How does an antibody hold a surface where oily side chains lie among polar ones? This site on a Staphylococcus DUF2922 domain-containing protein mixes leucine, isoleucine, valine and alanine with threonine, glutamine and glutamate. A binder must cover nonpolar patches without stranding polar groups away from water.

Target: MSKTLELIFLNAANKPVKLQIPDLTQDVSEESARNAMNTLLETNALNPTAGKPVAVKSAQIIEKETHIIF

Starting antibody Fv: VH: EVQLVESGGGLVQPGGSLRLSCAASGFIFKLYAIHWVRQAPGKGLEWVASIDLFDGNIYYADSVKGRFTISADTSKNTAYLQMNSLRAEDTAVYYCARDRSIGSYRRVSALEYWGQGTLVTVSS VL: DIQMTQSPSSLSASVGDRVTITCRASQSISNLLAWYQQKPGKAPKLLIYSASSLQSGVPSRFSGSRSGTDFTLTISSLQPEDFATYYCQQSYSNPWTFGQGTKVEIK

Computed backbone of the complex, before any changes:
Amino acid sequence: MSKTLELIFLNAANKPVKLQIPDLTQDVSEESARNAMNTLLETNALNPTAGKPVAVKSAQIIEKETHIIF
Amino acid sequence: EVQLVESGGGLVQPGGSLRLSCAASGFIFKLYAIHWVRQAPGKGLEWVASIDLFDGNIYYADSVKGRFTISADTSKNTAYLQMNSLRAEDTAVYYCARDRSIGSYRRVSALEYWGQGTLVTVSS
Amino acid sequence: DIQMTQSPSSLSASVGDRVTITCRASQSISNLLAWYQQKPGKAPKLLIYSASSLQSGVPSRFSGSRSGTDFTLTISSLQPEDFATYYCQQSYSNPWTFGQGTKVEIK
């Protein structure tokens, strides 16, 4: 089983900008996720082609479970 | 609240080994880099090693390369400094610190949060 | 390795004085320089990052500037709580290096 933290922002055109953190082994609180996202905005660390993020939208954990059939 | 707490310091003989721990809380560990910085008694600051938990890069000062190993256990939010083949000149207070760099964005790098330090004394 | 040379190594000043500490890099480091304050028995505290950006919670009397490979920390009006040792540190290349420190004493 693997977990990925996905941080979802909006750019100025109201389009999503996503940052994924794979192989997550830590619990993530709302506070720690919001603090990280606000820090990413404040430092201008993300510069995607479609436009840099300007707002926080959401954060989620994606869990993938693989069942081998053969 | 961001906290870093070092532990594992103590008295050790030359040639000995010691493992330091840096227990971190209050932030998403895998987004940041952790550094070790030491300060010999009455002396200035010396950078020792870093591990960037977002991209996995590890770096060492030449004075410790081959003797010290930085590592982390992300399930415990803890960074480690394994110190082998210790010498008298390794005697110092060892600090762990969190880099301002987030997501490996090093244009804003600086040591923003520091632990209280742990003393390592290497003496026969 | 990049050498960081601080001057002066120590200074004494009165409350209210303007204090200037300089740090010279042995090669270009862009603006990747930080300033730290350390009081006896305490961990260092970040004051300035990226040569001139003030860290959150640091009083506005602290400022940083750059001219080429010369960097300056200025305290515009020295306060009694500013008695400390100050360090510069480059983060341009590994290994990171610190200046040797400047001790500021209040008269």

All structures and effects on binding here come from computation, not experiment. Numbering is sequential along each chain, and heavy and light denote the antibody's chains.

Is changing heavy phenylalanine 29 to tryptophan, lysine 30 to arginine and tyrosine 32 to lysine harmful or helpful to the complex?

Result: Very harmful, by prediction. Originally, heavy Phe29 makes a backbone hydrogen bond to target Gln26, heavy Lys30 lies against target Ile21 and bonds to the Pro22 and Asp23 backbone, and heavy Tyr32 grazes target Thr39. The variant cannot be placed reliably, so its contacts are unknown.

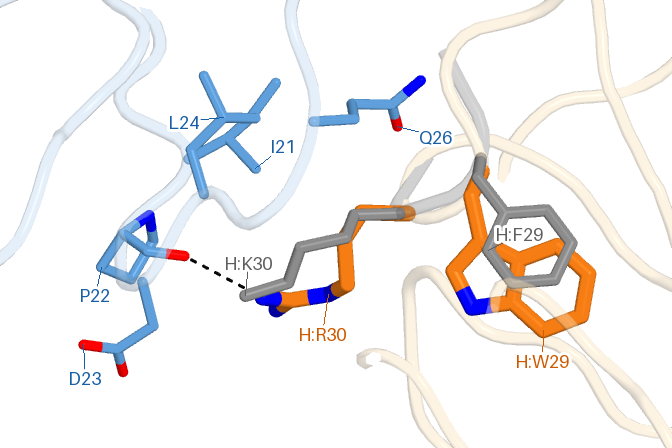
Heavy lysine 30 to arginine and phenylalanine 29 to tryptophan near target Ile21 and Gln26, with old side chains gray, new ones orange and target residues blue. Throughout, dashed lines are the polar contacts of just the one model drawn; a bond that most other predictions lack is treated as absent in the text.

Does changing heavy valine 108 to leucine and light asparagine 94 to aspartate weaken or strengthen the grip?

Result: It strengthens the predicted grip, and both changes are kept. Heavy Val108 rests on target Thr43, while the longer leucine also reaches Glu42. Light position 94 has no lasting contact either way, and heavy Ile28 loses target Ser32. Leucine's reach may explain the gain, but it is not tested alone.

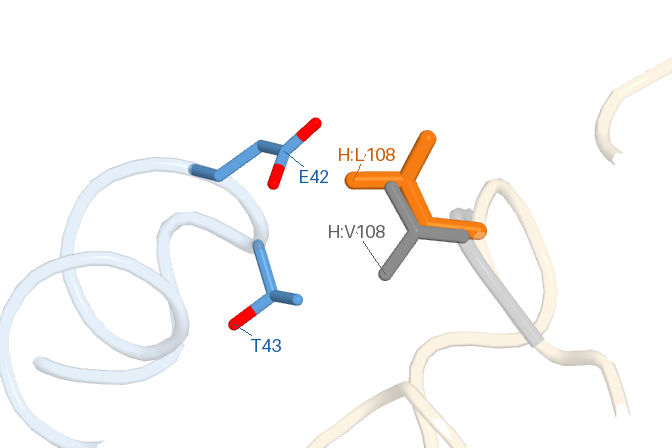
Heavy valine 108 to leucine beside target Glu42 and Thr43, with the old binder overlaid on the new pose.

Is changing heavy leucine 31 to tyrosine and tyrosine 105 to threonine a gain or a loss for binding?

Result: A large predicted loss. Beforehand, heavy Leu31 sits against target Ile21, and heavy Tyr105 against target Thr43 and Ala45. No dependable pose emerges afterward. A bulky phenol may fit poorly in leucine's place, though either change could be responsible.

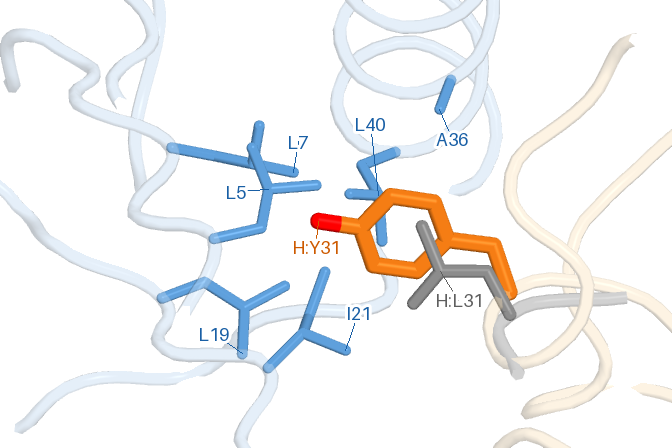
Heavy leucine 31 to tyrosine, overlaid on the earlier pose near target Leu19, Ile21 and Leu40.

Do heavy isoleucine 28 to valine and isoleucine 102 to lysine help or harm the complex?

Result: They harm the modelled complex greatly, leaving its arrangement uncertain. Heavy Ile28 normally meets target Leu5 and Val28, while heavy Ile102 covers target Ala36, Thr39 and Leu40. Shortening one hydrophobic side chain and putting a charge in place of the other probably suits these largely nonpolar patches badly.

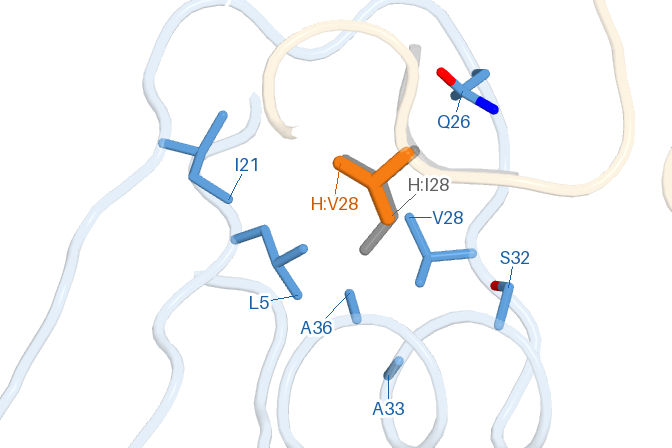
Heavy isoleucine 28 to valine near target Leu5 and Val28.

Is the grip weaker or stronger with heavy isoleucine 28 to alanine, phenylalanine 29 to isoleucine and tyrosine 105 to histidine?

Result: Much weaker, as computed. The original residues engage target Leu5 and Val28, Gln26, and Thr43 and Ala45, respectively. The variant finds no convincing placement. Alanine may be too short to replace isoleucine, although its effect is not isolated.

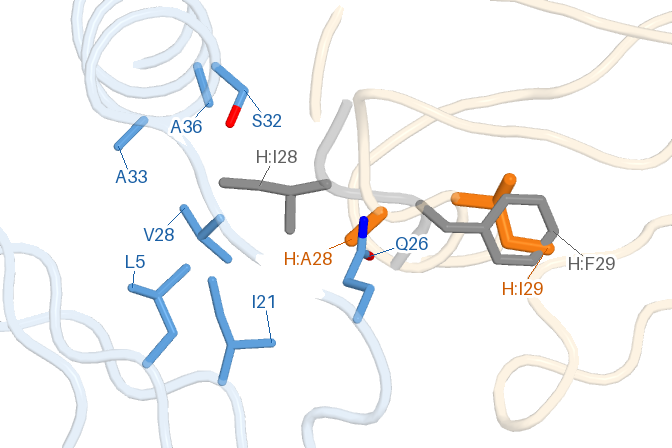
Heavy isoleucine 28 to alanine and phenylalanine 29 to isoleucine, overlaid on the earlier pose near target Leu5, Gln26 and Val28.

Does binding gain or lose from heavy lysine 30 to valine and light leucine 32 to alanine?

Result: It is predicted to gain, and both changes carry forward. Heavy Val30 only brushes target Ile21 and gives up lysine's hydrogen bonds to the target backbone at Pro22 and Asp23. Light position 32 makes no steady contact before or after. The contacts do not explain this improvement.

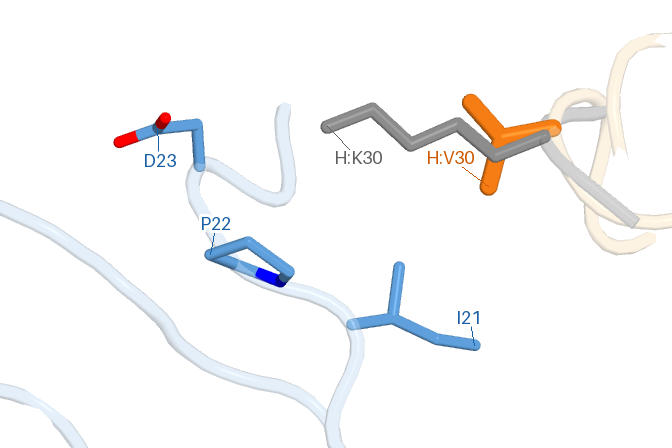
Heavy lysine 30 to valine beside target Ile21, Pro22 and Asp23.

Are heavy isoleucine 28 to leucine and tyrosine 32 to phenylalanine harmful or helpful?

Result: Very harmful in the model. Heavy Leu28 keeps target Leu5 and Val28 and adds Ser32 and Ala36; heavy Phe32 keeps target Ala36 and adds Thr39. Meanwhile, heavy Ile102 loses target Ala36. The first heavy loop may be gaining ground at the third's expense, so more contacts need not mean a better fit.

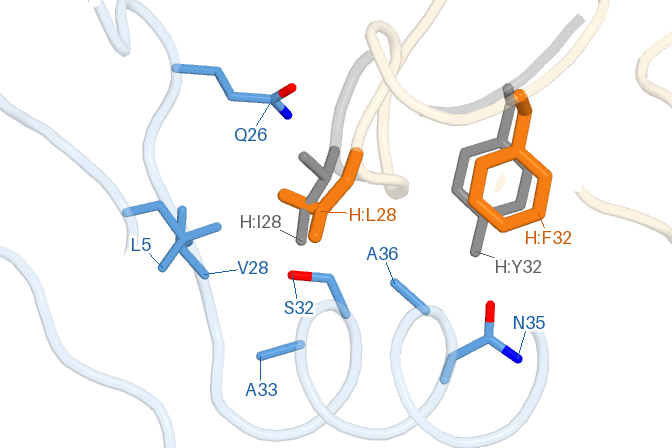
Heavy isoleucine 28 to leucine and tyrosine 32 to phenylalanine near target Leu5, Val28, Ser32 and Ala36.

Do heavy tyrosine 105 to phenylalanine and light alanine 32 to leucine loosen or tighten the grip?

Result: They loosen the predicted grip. Heavy Tyr105 by now only skims target Thr43, whereas phenylalanine settles on Ala45. Heavy Ile28 regains target Ser32, but heavy Phe54 loses target Leu40 and Ala45, suggesting that the two rings compete. The restored light leucine has no stable contact, yet could contribute.

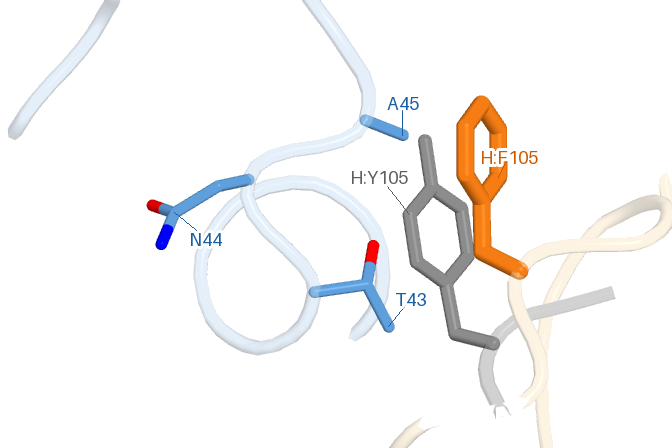
Heavy tyrosine 105 to phenylalanine beside target Thr43, Asn44 and Ala45.

Is the variant with heavy tyrosine 32 to asparagine and arginine 107 to methionine a gain or a loss?

Result: A computed loss. Heavy Tyr32 leans on target Ala36, but asparagine holds no contact, and heavy Ile102 loses target Ala36 and Thr39. Heavy position 107 has no regular partner in either form. The tyrosine ring may help support the neighbouring packing.

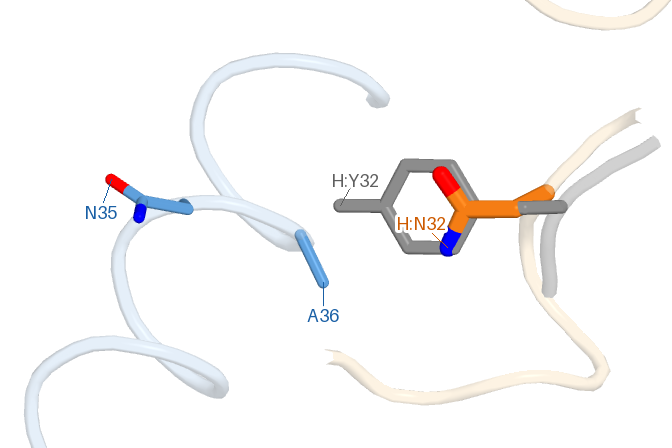
Heavy tyrosine 32 to asparagine near target Asn35 and Ala36.

Is the complex helped or harmed by heavy phenylalanine 29 to tryptophan, arginine 100 to tyrosine and arginine 107 to asparagine?

Result: Severely harmed, by prediction. Before the changes, heavy Phe29 bonds through its backbone to target Gln26, heavy Arg100 grazes target Thr39 and Glu42, and heavy Arg107 has no persistent contact. Without a trustworthy new pose, the cause stays open.

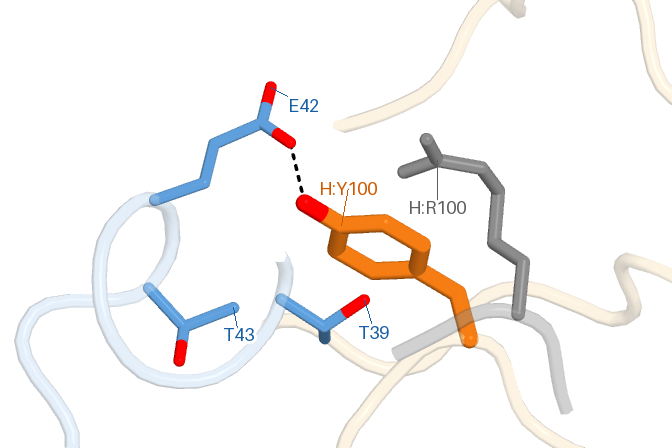
Heavy arginine 100 to tyrosine near target Thr39, Glu42 and Thr43.

Does changing heavy serine 101 to alanine and isoleucine 102 to glutamine weaken or strengthen the hold?

Result: It weakens the modelled hold. Heavy Gln102 keeps target Leu40 and hydrogen-bonds to Thr43, but gives up isoleucine's packing against Ala36 and Thr39. Heavy position 101 stays marginal, brushing target Thr39 and now Thr43. The new bond apparently does not repay the lost nonpolar contact.

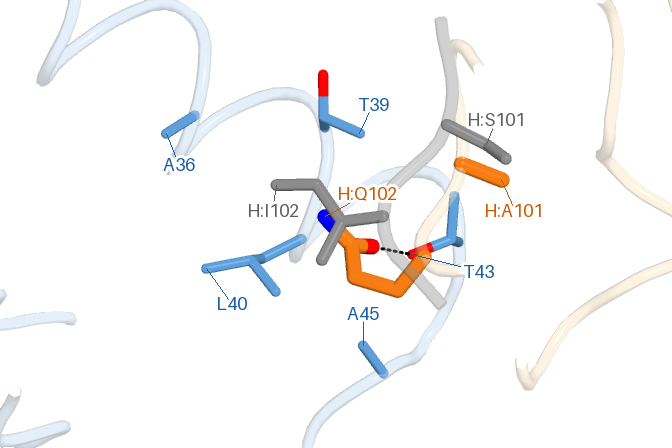
Heavy isoleucine 102 to glutamine and serine 101 to alanine near target Ala36, Thr39, Leu40 and Thr43.

Do heavy tyrosine 32 to leucine and serine 101 to aspartate bring a gain or a loss?

Result: A large loss in expected binding, with no reliable pose. The changes remove a ring from target Ala36 and put a charge where serine just reaches target Thr39. Lost packing or repulsion from target Glu42 could be responsible.

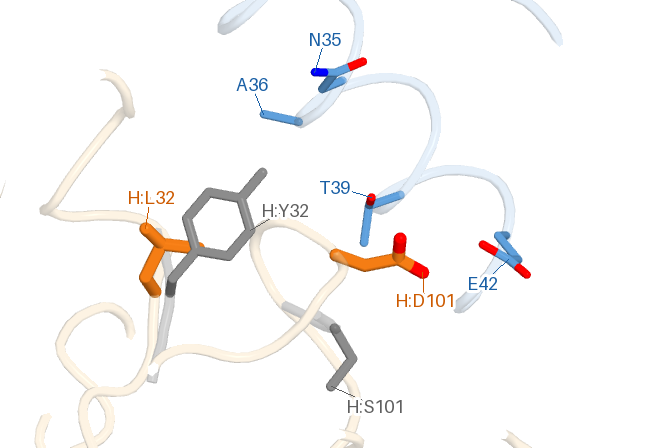
Heavy serine 101 to aspartate and tyrosine 32 to leucine, overlaid on the earlier pose near target Ala36, Thr39 and Glu42.

Is changing heavy glycine 26 to arginine, isoleucine 28 to glycine and tyrosine 32 to threonine helpful or harmful?

Result: Very harmful, as modelled. Heavy Gly26 only grazes target Ser32, but the other two original residues cover target Leu5, Val28 and Ala36. The variant's placement is unresolved. Glycine and threonine plausibly leave this loop too little packing surface.

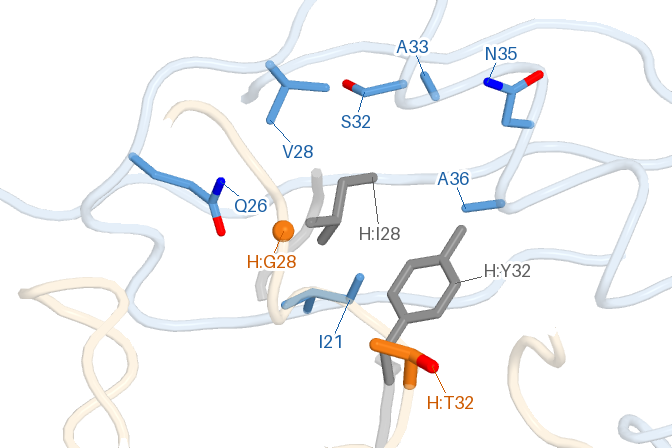
Heavy isoleucine 28 to glycine and tyrosine 32 to threonine, overlaid on the earlier pose near target Val28, Ser32 and Ala36.

Does the grip weaken or strengthen with heavy aspartate 52 to asparagine, asparagine 57 to glutamate and tyrosine 105 to aspartate?

Result: It is predicted to strengthen, and all three changes join the best design so far. None of the new residues touches the target steadily. Heavy Tyr105's faint contact with target Thr43 disappears, and heavy Leu108 loses target Glu42, which in this design forms a salt bridge with heavy Arg100. The benefit may be indirect, and no single change can be credited.

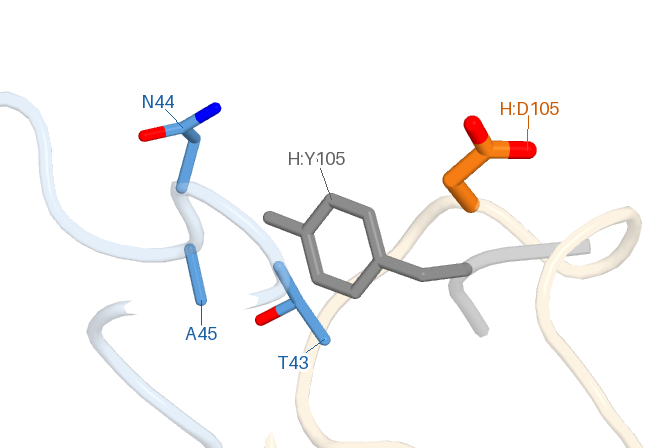
Heavy tyrosine 105 to aspartate near target Thr43, Asn44 and Ala45.

Is changing heavy isoleucine 28 to methionine, valine 30 to threonine and arginine 100 to threonine a gain or a loss?

Result: A large predicted loss, without a credible pose. Threonine cannot reproduce heavy Arg100's salt bridge to target Glu42, and flexible methionine may fit target Leu5 and Val28 less well than isoleucine. Heavy Val30 has only a glancing contact with target Ile21 to lose.

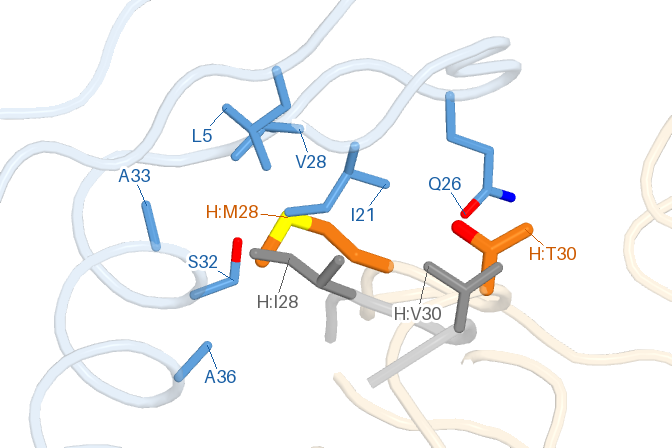
Heavy isoleucine 28 to methionine and valine 30 to threonine near target Leu5, Ile21 and Val28.

Do heavy phenylalanine 27 to asparagine and arginine 100 to tyrosine harm or help the complex?

Result: They harm the computed complex greatly, and its geometry becomes uncertain. Tyrosine lacks the charge that pairs heavy Arg100 with target Glu42. Heavy Phe27 bonds to target Gln26 through its backbone, so its ring may matter by shaping the loop.

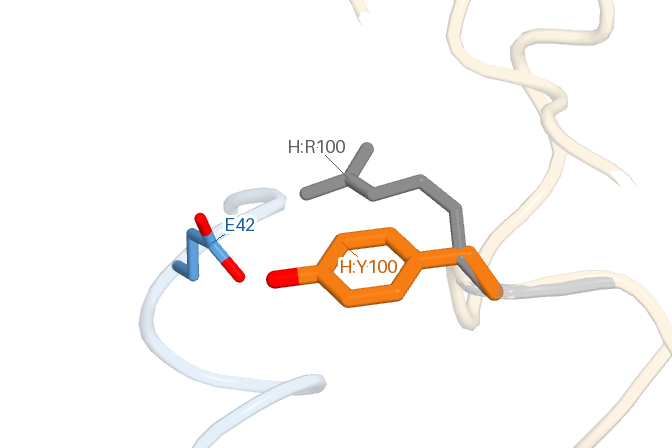
Heavy arginine 100 to tyrosine, overlaid on the earlier pose beside target Glu42.

The best design overall carries heavy Val30, Asn52, Glu57, Asp105 and Leu108 with light Ala32 and Asp94. It is predicted to bind far better than the start, and its interface is modelled with confidence.

Final design: VH: EVQLVESGGGLVQPGGSLRLSCAASGFIFVLYAIHWVRQAPGKGLEWVASINLFDGEIYYADSVKGRFTISADTSKNTAYLQMNSLRAEDTAVYYCARDRSIGSDRRLSALEYWGQGTLVTVSS VL: DIQMTQSPSSLSASVGDRVTITCRASQSISNALAWYQQKPGKAPKLLIYSASSLQSGVPSRFSGSRSGTDFTLTISSLQPEDFATYYCQQSYSDPWTFGQGTKVEIK

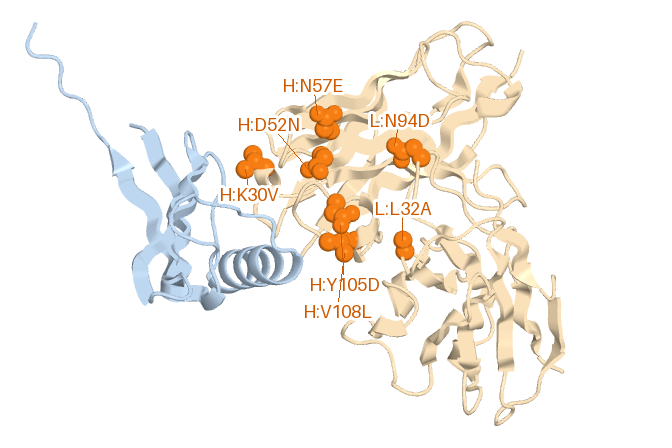
The final complex, with the target pale blue, the binder pale orange and side chains that differ from the start as orange spheres.

For this target, the predictions favor an interface carried by the heavy chain. They favor branched hydrophobic side chains: heavy Ile28 on target Leu5 and Val28, heavy Leu31 on target Ile21, heavy Ile102 on target Ala36, Thr39 and Leu40, and heavy Leu108 on target Thr43. Heavy Phe54 adds a ring against target Leu40 and Ala45, and heavy Arg100 supplies a positive charge for target Glu42. Backbone hydrogen bonds tie heavy Phe27 and Phe29 to target Gln26, heavy Thr74 to target Thr25, and heavy Ile102 to target Thr43.

The predictions disfavor replacing heavy Ile28 or Tyr32, even conservatively, exchanging heavy Phe29, making heavy position 102 polar, removing the charge at heavy position 100, or adding contacts that displace existing ones. Because every variant combines changes, each of these preferences remains an inference.